A minibinder against a VapC family toxin

The binder covers a mostly helical surface of a type II toxin-antitoxin VapC family toxin from Chloroflexus sp. Nonpolar and aromatic side chains fill the middle of this surface, and charged ones line its rim. All structures and outcomes here are computed predictions, and real binding may differ.

Target: MFTLDASVLMRRINARDPAAIVCDELLEAIRLKAIPLVEPLLVLPEVAGAFSRFFRDPMRGRVYADLLRDLPHTTYVPIDAALAQAAAELAADQFLRGADAVYAAVALRYDTTLVSLDDEHHRYLSGVIAVQTPAAALATLHGCGQVAV

Starting binder: MSKSKYDKEYIEKFFLKFIEKQLKKMKSEGVSNEKIKDIMKEIISFFKTFGASDEVIEKAREIVKKYLQ

Two binder helices form the interface. Replacements always refer to the binder, and target residues are labelled as such. Each mutant is made from the best design so far and compared with it.

The first mutant combines p.Phe15Asn and p.Glu29Tyr in helix 1 with p.Lys35Glu and p.Ile43Leu in helix 2, and it ranks far worse. No reliable complex is predicted. Lys35 had paired with target Asp57, which a glutamate might repel, and Ile43 had rested on target Val63, Tyr64 and Leu67. The other two positions made only glancing contact.

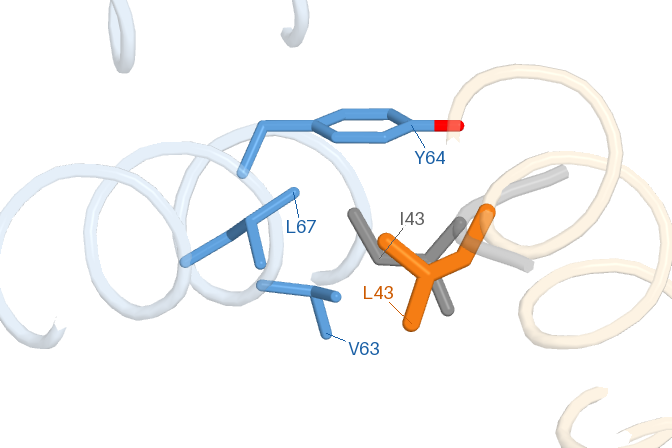
p.Ile43Leu is shown near target Val63, Tyr64 and Leu67, with the old side chain gray, the new one orange and target residues blue. The close-ups each come from a single predicted structure, whose polar contacts are dashed; the text counts only contacts that most of the models share.

With p.Phe14Val, p.Lys21Pro, p.Ile43Leu and p.Lys48Arg, predicted binding is greatly reduced. In helix 1, Phe14 spanned target Leu67, Asp70, Leu71 and Pro72, whereas the smaller valine reaches only Pro72. Proline removes the salt bridge from Lys21 to target Asp70 and may distort the helix. Arg48 only brushes target Glu28, the lysine's former partner. Leu43 keeps the isoleucine's contacts, so the damage probably lies elsewhere.

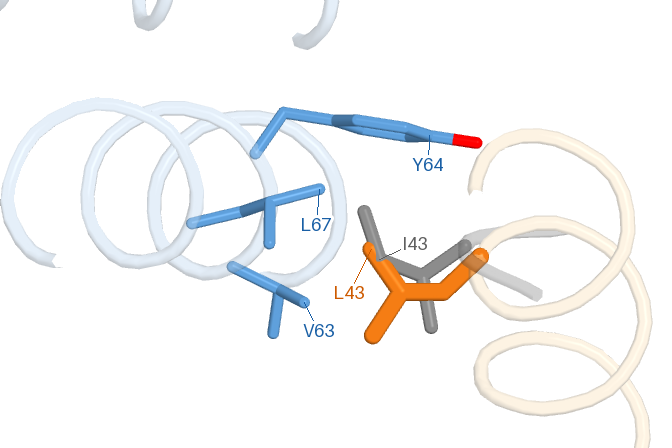
p.Ile43Leu is shown against target Val63, Tyr64 and Leu67.

The mutant carrying p.Lys8Arg, p.Tyr10Glu, p.Met26Leu and p.Met40Leu ranks better. In helix 1, Leu26 lies against target Val63, where methionine met Met59, and a branched nonpolar side chain may suit that neighbor. Glu10 gives up the tyrosine's contact with target Pro72. Position 8 stays off the interface, and position 40 still grazes target Val63. The contacts do not clearly explain the gain. All four replacements are carried forward.

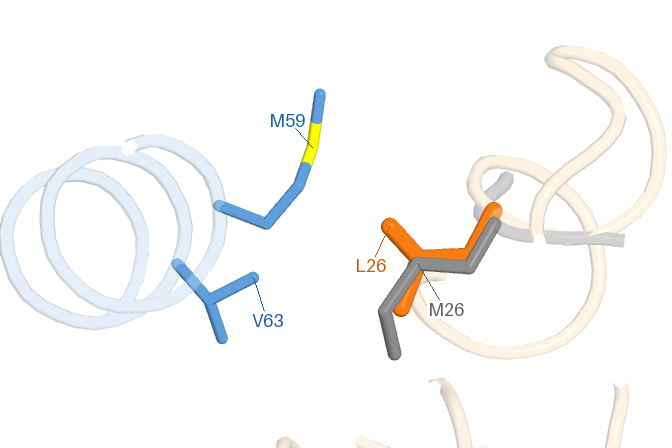
p.Met26Leu is shown beside target Met59 and Val63.

Together, p.Phe18Tyr, p.Ile39Phe, p.Leu40Trp and p.Ile43Val are predicted to impair binding severely. The mutant has no dependable placement on the target. Phe18, Ile39 and Ile43 all packed around target Val63, with Leu40 close by. Enlarging three of these side chains may overcrowd the spot.

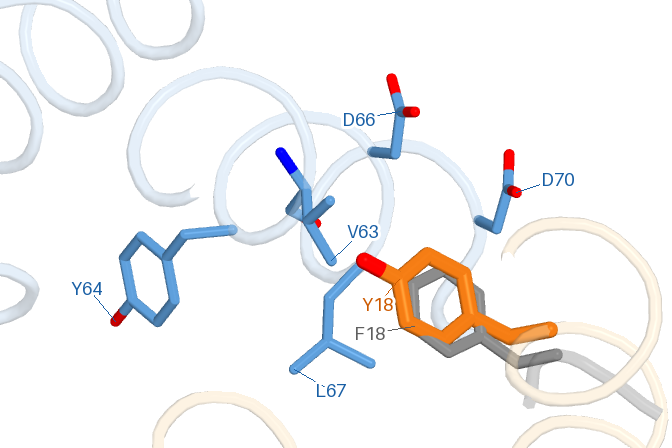
p.Phe18Tyr is overlaid on the earlier design's pose, near target Val63, Asp66 and Leu67.

A mutant with p.Gln22Lys, p.Lys35Tyr, p.Ser45Pro and p.Phe50Leu ranks worse. Lys22 turns a hydrogen bond with target Asp66 into a salt bridge, but binder Lys25 loses its own bridge to that aspartate. Tyr35 trades the salt bridge with target Asp57 for a hydrogen bond and packing. Pro45 loses a backbone hydrogen bond to target Arg12 and may strain helix 2. Leu50 keeps the phenylalanine's nearby leucines but no longer reaches target Arg31 or Tyr64.

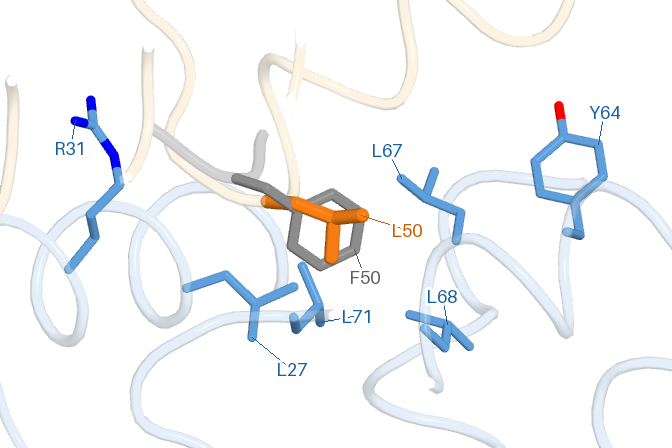
p.Phe50Leu is shown among target Arg31, Tyr64, Leu67, Leu68 and Leu71.

After p.Phe46Tyr, p.Thr49Ala and p.Phe50Leu, all in helix 2, predicted binding is essentially unchanged. Tyr46 stays on target Arg12 and Tyr64, leaves Phe51, and hydrogen bonds to the backbone of Leu9. Ala49 loses target Leu27 but retains Asp24 and a backbone hydrogen bond with Glu28. Leu50 covers less than phenylalanine did, while binder Glu42 gains a hydrogen bond to target Tyr64. Gains and losses may cancel, and the mutant is not kept.

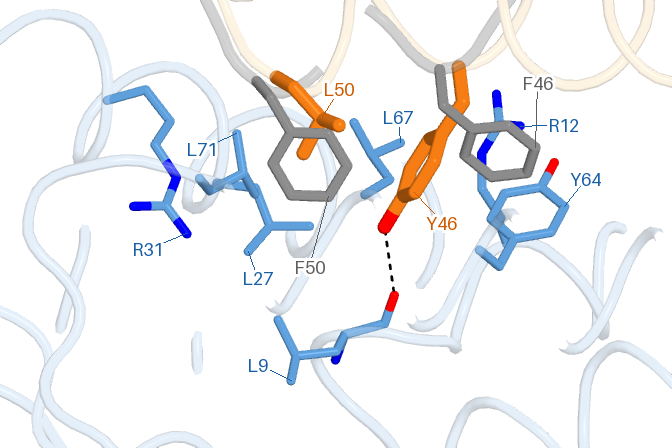
p.Phe46Tyr and p.Phe50Leu are shown with target Leu9, Arg12, Tyr64, Leu67 and Leu71.

The combination of p.Lys25Tyr, p.Lys35Arg and p.Ile43Val is predicted to destabilize the complex. In helix 1, Tyr25 exchanges the salt bridge with target Asp66 for a hydrogen bond to Arg62. Arg35 and Val43 preserve their predecessors' contacts, but binder Ile39 slips off target Met59 and Val63. The lost charge pair and looser packing could both contribute.

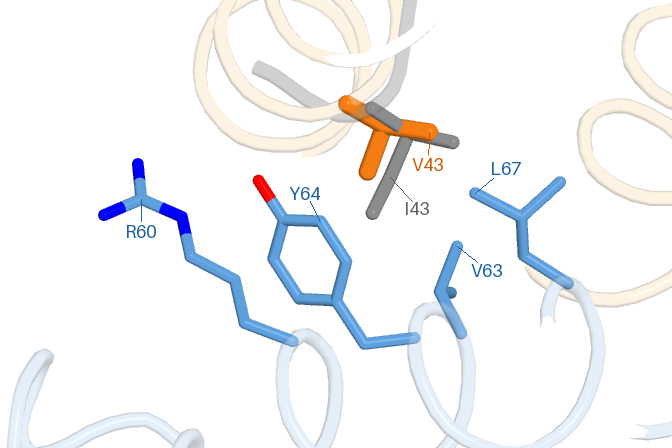
p.Ile43Val is shown near target Arg60, Val63, Tyr64 and Leu67.

Predicted binding is sharply reduced by p.Phe15Tyr, p.Phe18Asn and p.Lys35Asn. The modelled position of the binder becomes uncertain. In helix 1, Phe15 had packed on target Leu71, and Phe18 on Val63, Asp66 and Leu67. A small, polar asparagine would probably cover that largely nonpolar patch poorly, and Asn35 cannot form a salt bridge with target Asp57.

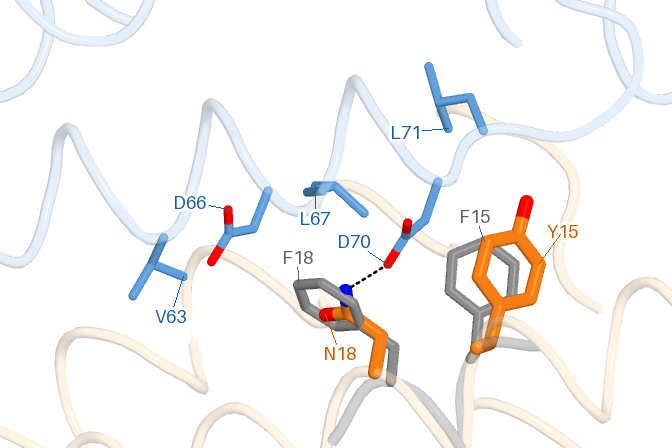
p.Phe18Asn and p.Phe15Tyr are shown with target Val63, Asp66, Leu67 and Leu71.

The mutant with p.Gln22Tyr, p.Glu42Ile, p.Lys48Asn and p.Thr49Trp ranks far worse. Tyr22 still hydrogen bonds to target Asp66, Ile42 moves from target Phe55 toward Val63, and Asn48 drops the salt bridge with target Glu28. Trp49 extends to target Arg12 and Tyr64 but lacks the backbone hydrogen bond with Glu28. The whole binder shifts, perhaps to make room for the tryptophan, and Phe18 leaves target Val63.

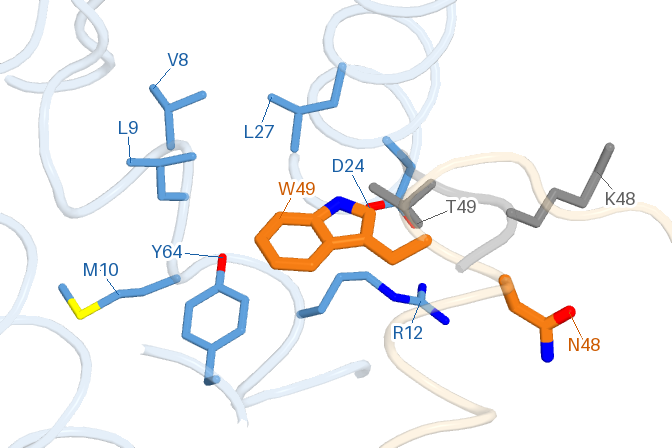
p.Thr49Trp and p.Lys48Asn are shown with target Arg12, Asp24, Leu27 and Tyr64.

Introducing p.Asp38Gly, p.Ser45Arg and p.Gly51Ser is predicted to impair binding greatly. Positions 38 and 51 touch the target only lightly, before and after. Arg45 loses the backbone hydrogen bond to target Arg12, and binder Lys48 and Thr49 lose their bonds to target Glu28. Glycine may weaken helix 2, while the loop after it may need glycine's flexibility at position 51.

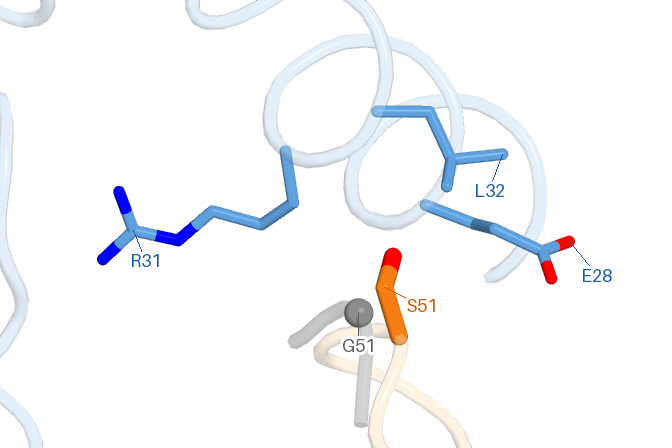
p.Gly51Ser is shown beside target Glu28, Arg31 and Leu32.

With p.Ser4Tyr, p.Glu29Lys, p.Ile39Lys and p.Phe46Leu, the design ranks far worse. No trustworthy binding arrangement emerges. Positions 4 and 29 had little or no contact, but Ile39 lay on target Met59, Arg60 and Val63, where lysine would bring positive charge beside an arginine. Leu46 also removes the ring that sat against target Arg12, Phe51 and Tyr64.

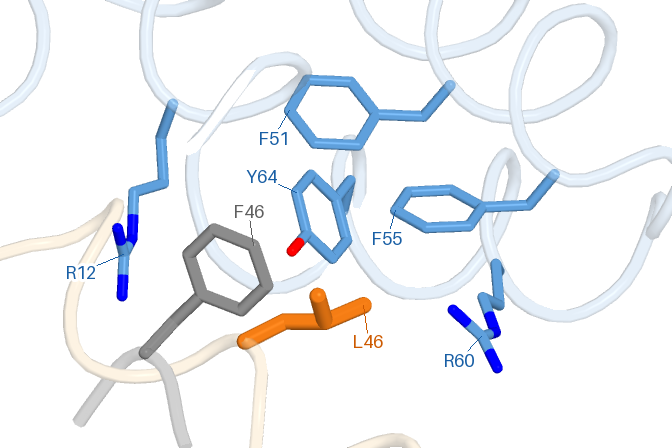
p.Phe46Leu is shown among target Arg12, Phe51 and Tyr64.

The set p.Lys35Gln, p.Thr49Ala and p.Phe50Leu is predicted to improve binding. Gln35 holds target Asp57 by a hydrogen bond in place of a salt bridge. The smaller Ala49 keeps target Asp24 and the backbone bond with Glu28, and Leu50 rests on target Leu67 and Leu71. Binder Phe46 moves from target Phe51 to Leu27, and Glu42 hydrogen bonds to target Tyr64, so trimming may let helix 2 settle. The same trimming gave no gain alongside Tyr46 and Lys35, which suggests that context matters. This mutant becomes the best design so far.

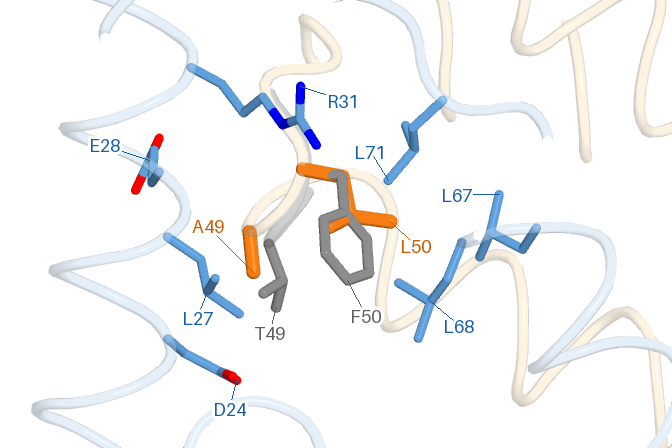
p.Phe50Leu and p.Thr49Ala are shown with target Asp24, Leu27, Glu28, Leu67 and Leu71.

Combining p.Tyr6Arg, p.Phe15Gln and p.Phe46Val is predicted to destabilize the complex strongly. Position 6 remains away from the target, and position 15 swaps a faint contact with target Leu71 for one with Arg31. Val46 keeps target Arg12 and Tyr64 but falls short of Leu27. Binder Ser45 and Lys48 lose their bonds to target Arg12 and Glu28, suggesting that the ring helps seat this end of helix 2.

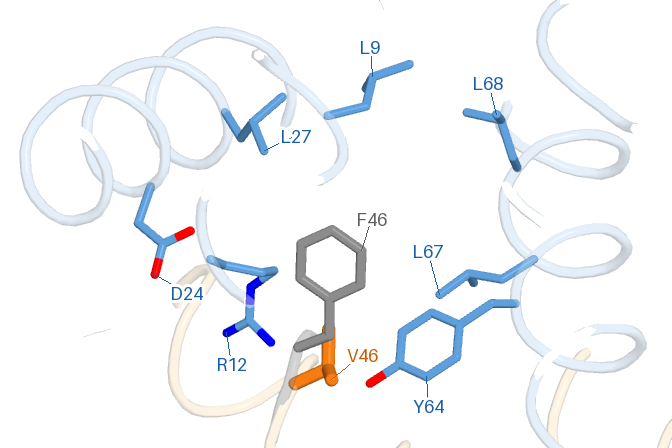
p.Phe46Val is shown near target Arg12, Leu27 and Tyr64.

The mutant bearing p.Phe15Gln, p.Ile43Val and p.Phe46Val ranks far worse. Gln15 makes no lasting contact, Val43 leaves target Tyr64 and only skims Val63, and Val46 again misses target Leu27. The same bonds from Ser45 and Lys48 disappear. The shared replacements at 15 and 46 are the likely cause, though their effects cannot be separated.

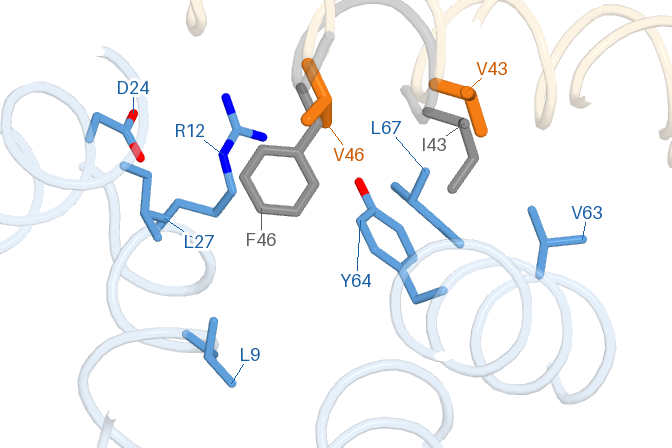
p.Phe46Val and p.Ile43Val are shown with target Arg12, Leu27, Val63 and Tyr64.

With p.Asp7Ala, p.Gln35Glu, p.Ile43Val and p.Ala49Pro, predicted binding is reduced. Position 7 remains peripheral, and Val43 keeps its partners. Glu35 replaces the hydrogen bond to target Asp57 with a probably repulsive pair of negative charges. Pro49 retains the alanine's contacts but may disturb the helix, as binder Phe46 leaves target Leu27 and Lys48 loses target Glu28.

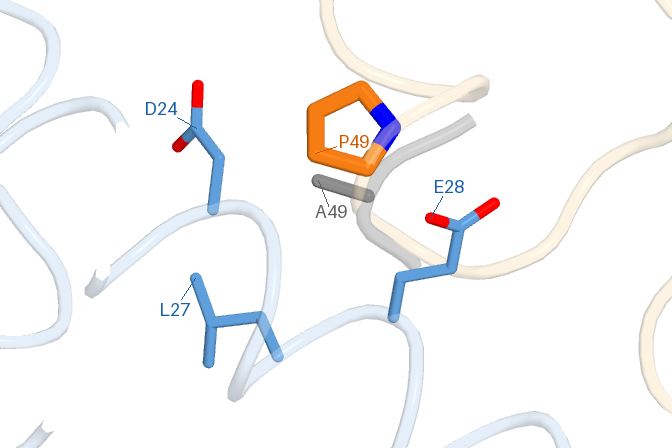
p.Ala49Pro is shown beside target Asp24, Leu27 and Glu28.

A mutant with p.Asp38Tyr, p.Glu42Ala and p.Leu50Ala, all in helix 2, ranks far worse. The complex can no longer be modelled with confidence. Asp38 had merely grazed target Arg60, but Glu42 had a salt bridge to target Arg12 and a hydrogen bond to Tyr64, neither of which alanine can make. Ala50 is probably too short to cover target Leu67 and Leu71.

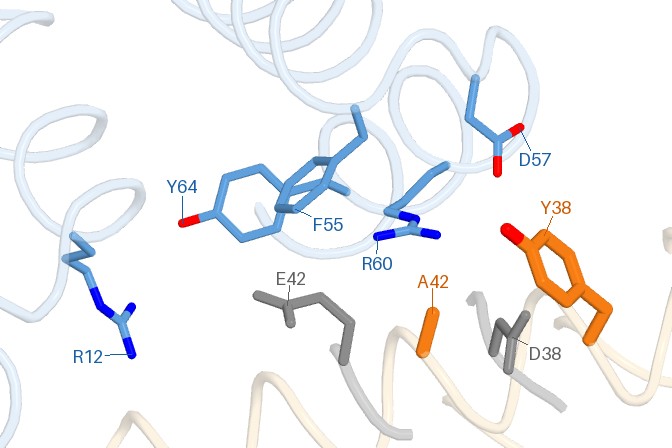
p.Glu42Ala and p.Asp38Tyr are shown with target Arg12, Phe55, Arg60 and Tyr64.

The best design overall carries p.Lys8Arg, p.Tyr10Glu, p.Met26Leu, p.Lys35Gln, p.Met40Leu, p.Thr49Ala and p.Phe50Leu. It ranks far better than the start, and its interface is predicted with confidence.

Final binder: MSKSKYDREEIEKFFLKFIEKQLKKLKSEGVSNEQIKDILKEIISFFKALGASDEVIEKAREIVKKYLQ

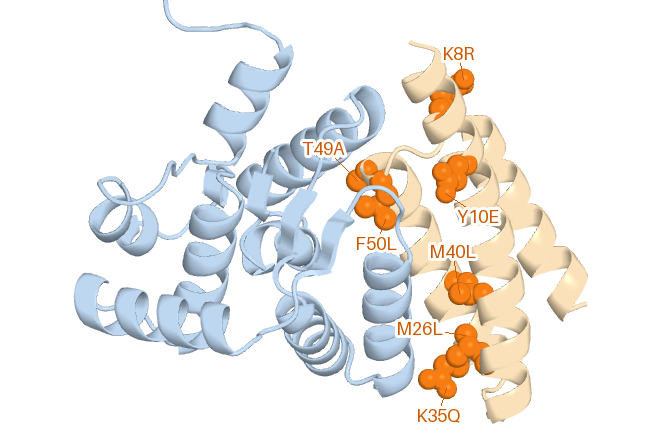
The final complex is shown with the target pale blue, the binder pale orange and side chains that differ from the start as orange spheres.

Because replacements always came in groups, preferences at single positions are inferences. The predictions favor nonpolar cover over target Met59, Val63, Tyr64, Leu67 and Leu71, supplied by binder Phe14 and Phe18 and the aliphatic Leu26, Ile39, Ile43 and Leu50. They favor an aromatic ring at binder position 46, against target Arg12, Leu27 and Tyr64, with a small residue at 49.

At the rim, the predictions favor complementary polar partners: binder Glu42 for target Arg12 and Tyr64, Gln22 and Lys25 for target Asp66, Gln35 for target Asp57, and Lys48 for target Glu28. They argue against prolines in the binding helices, negative charge facing target Asp57, extra bulk around target Val63, and small or polar substitutes for the binder's phenylalanines at 14, 18 and 46.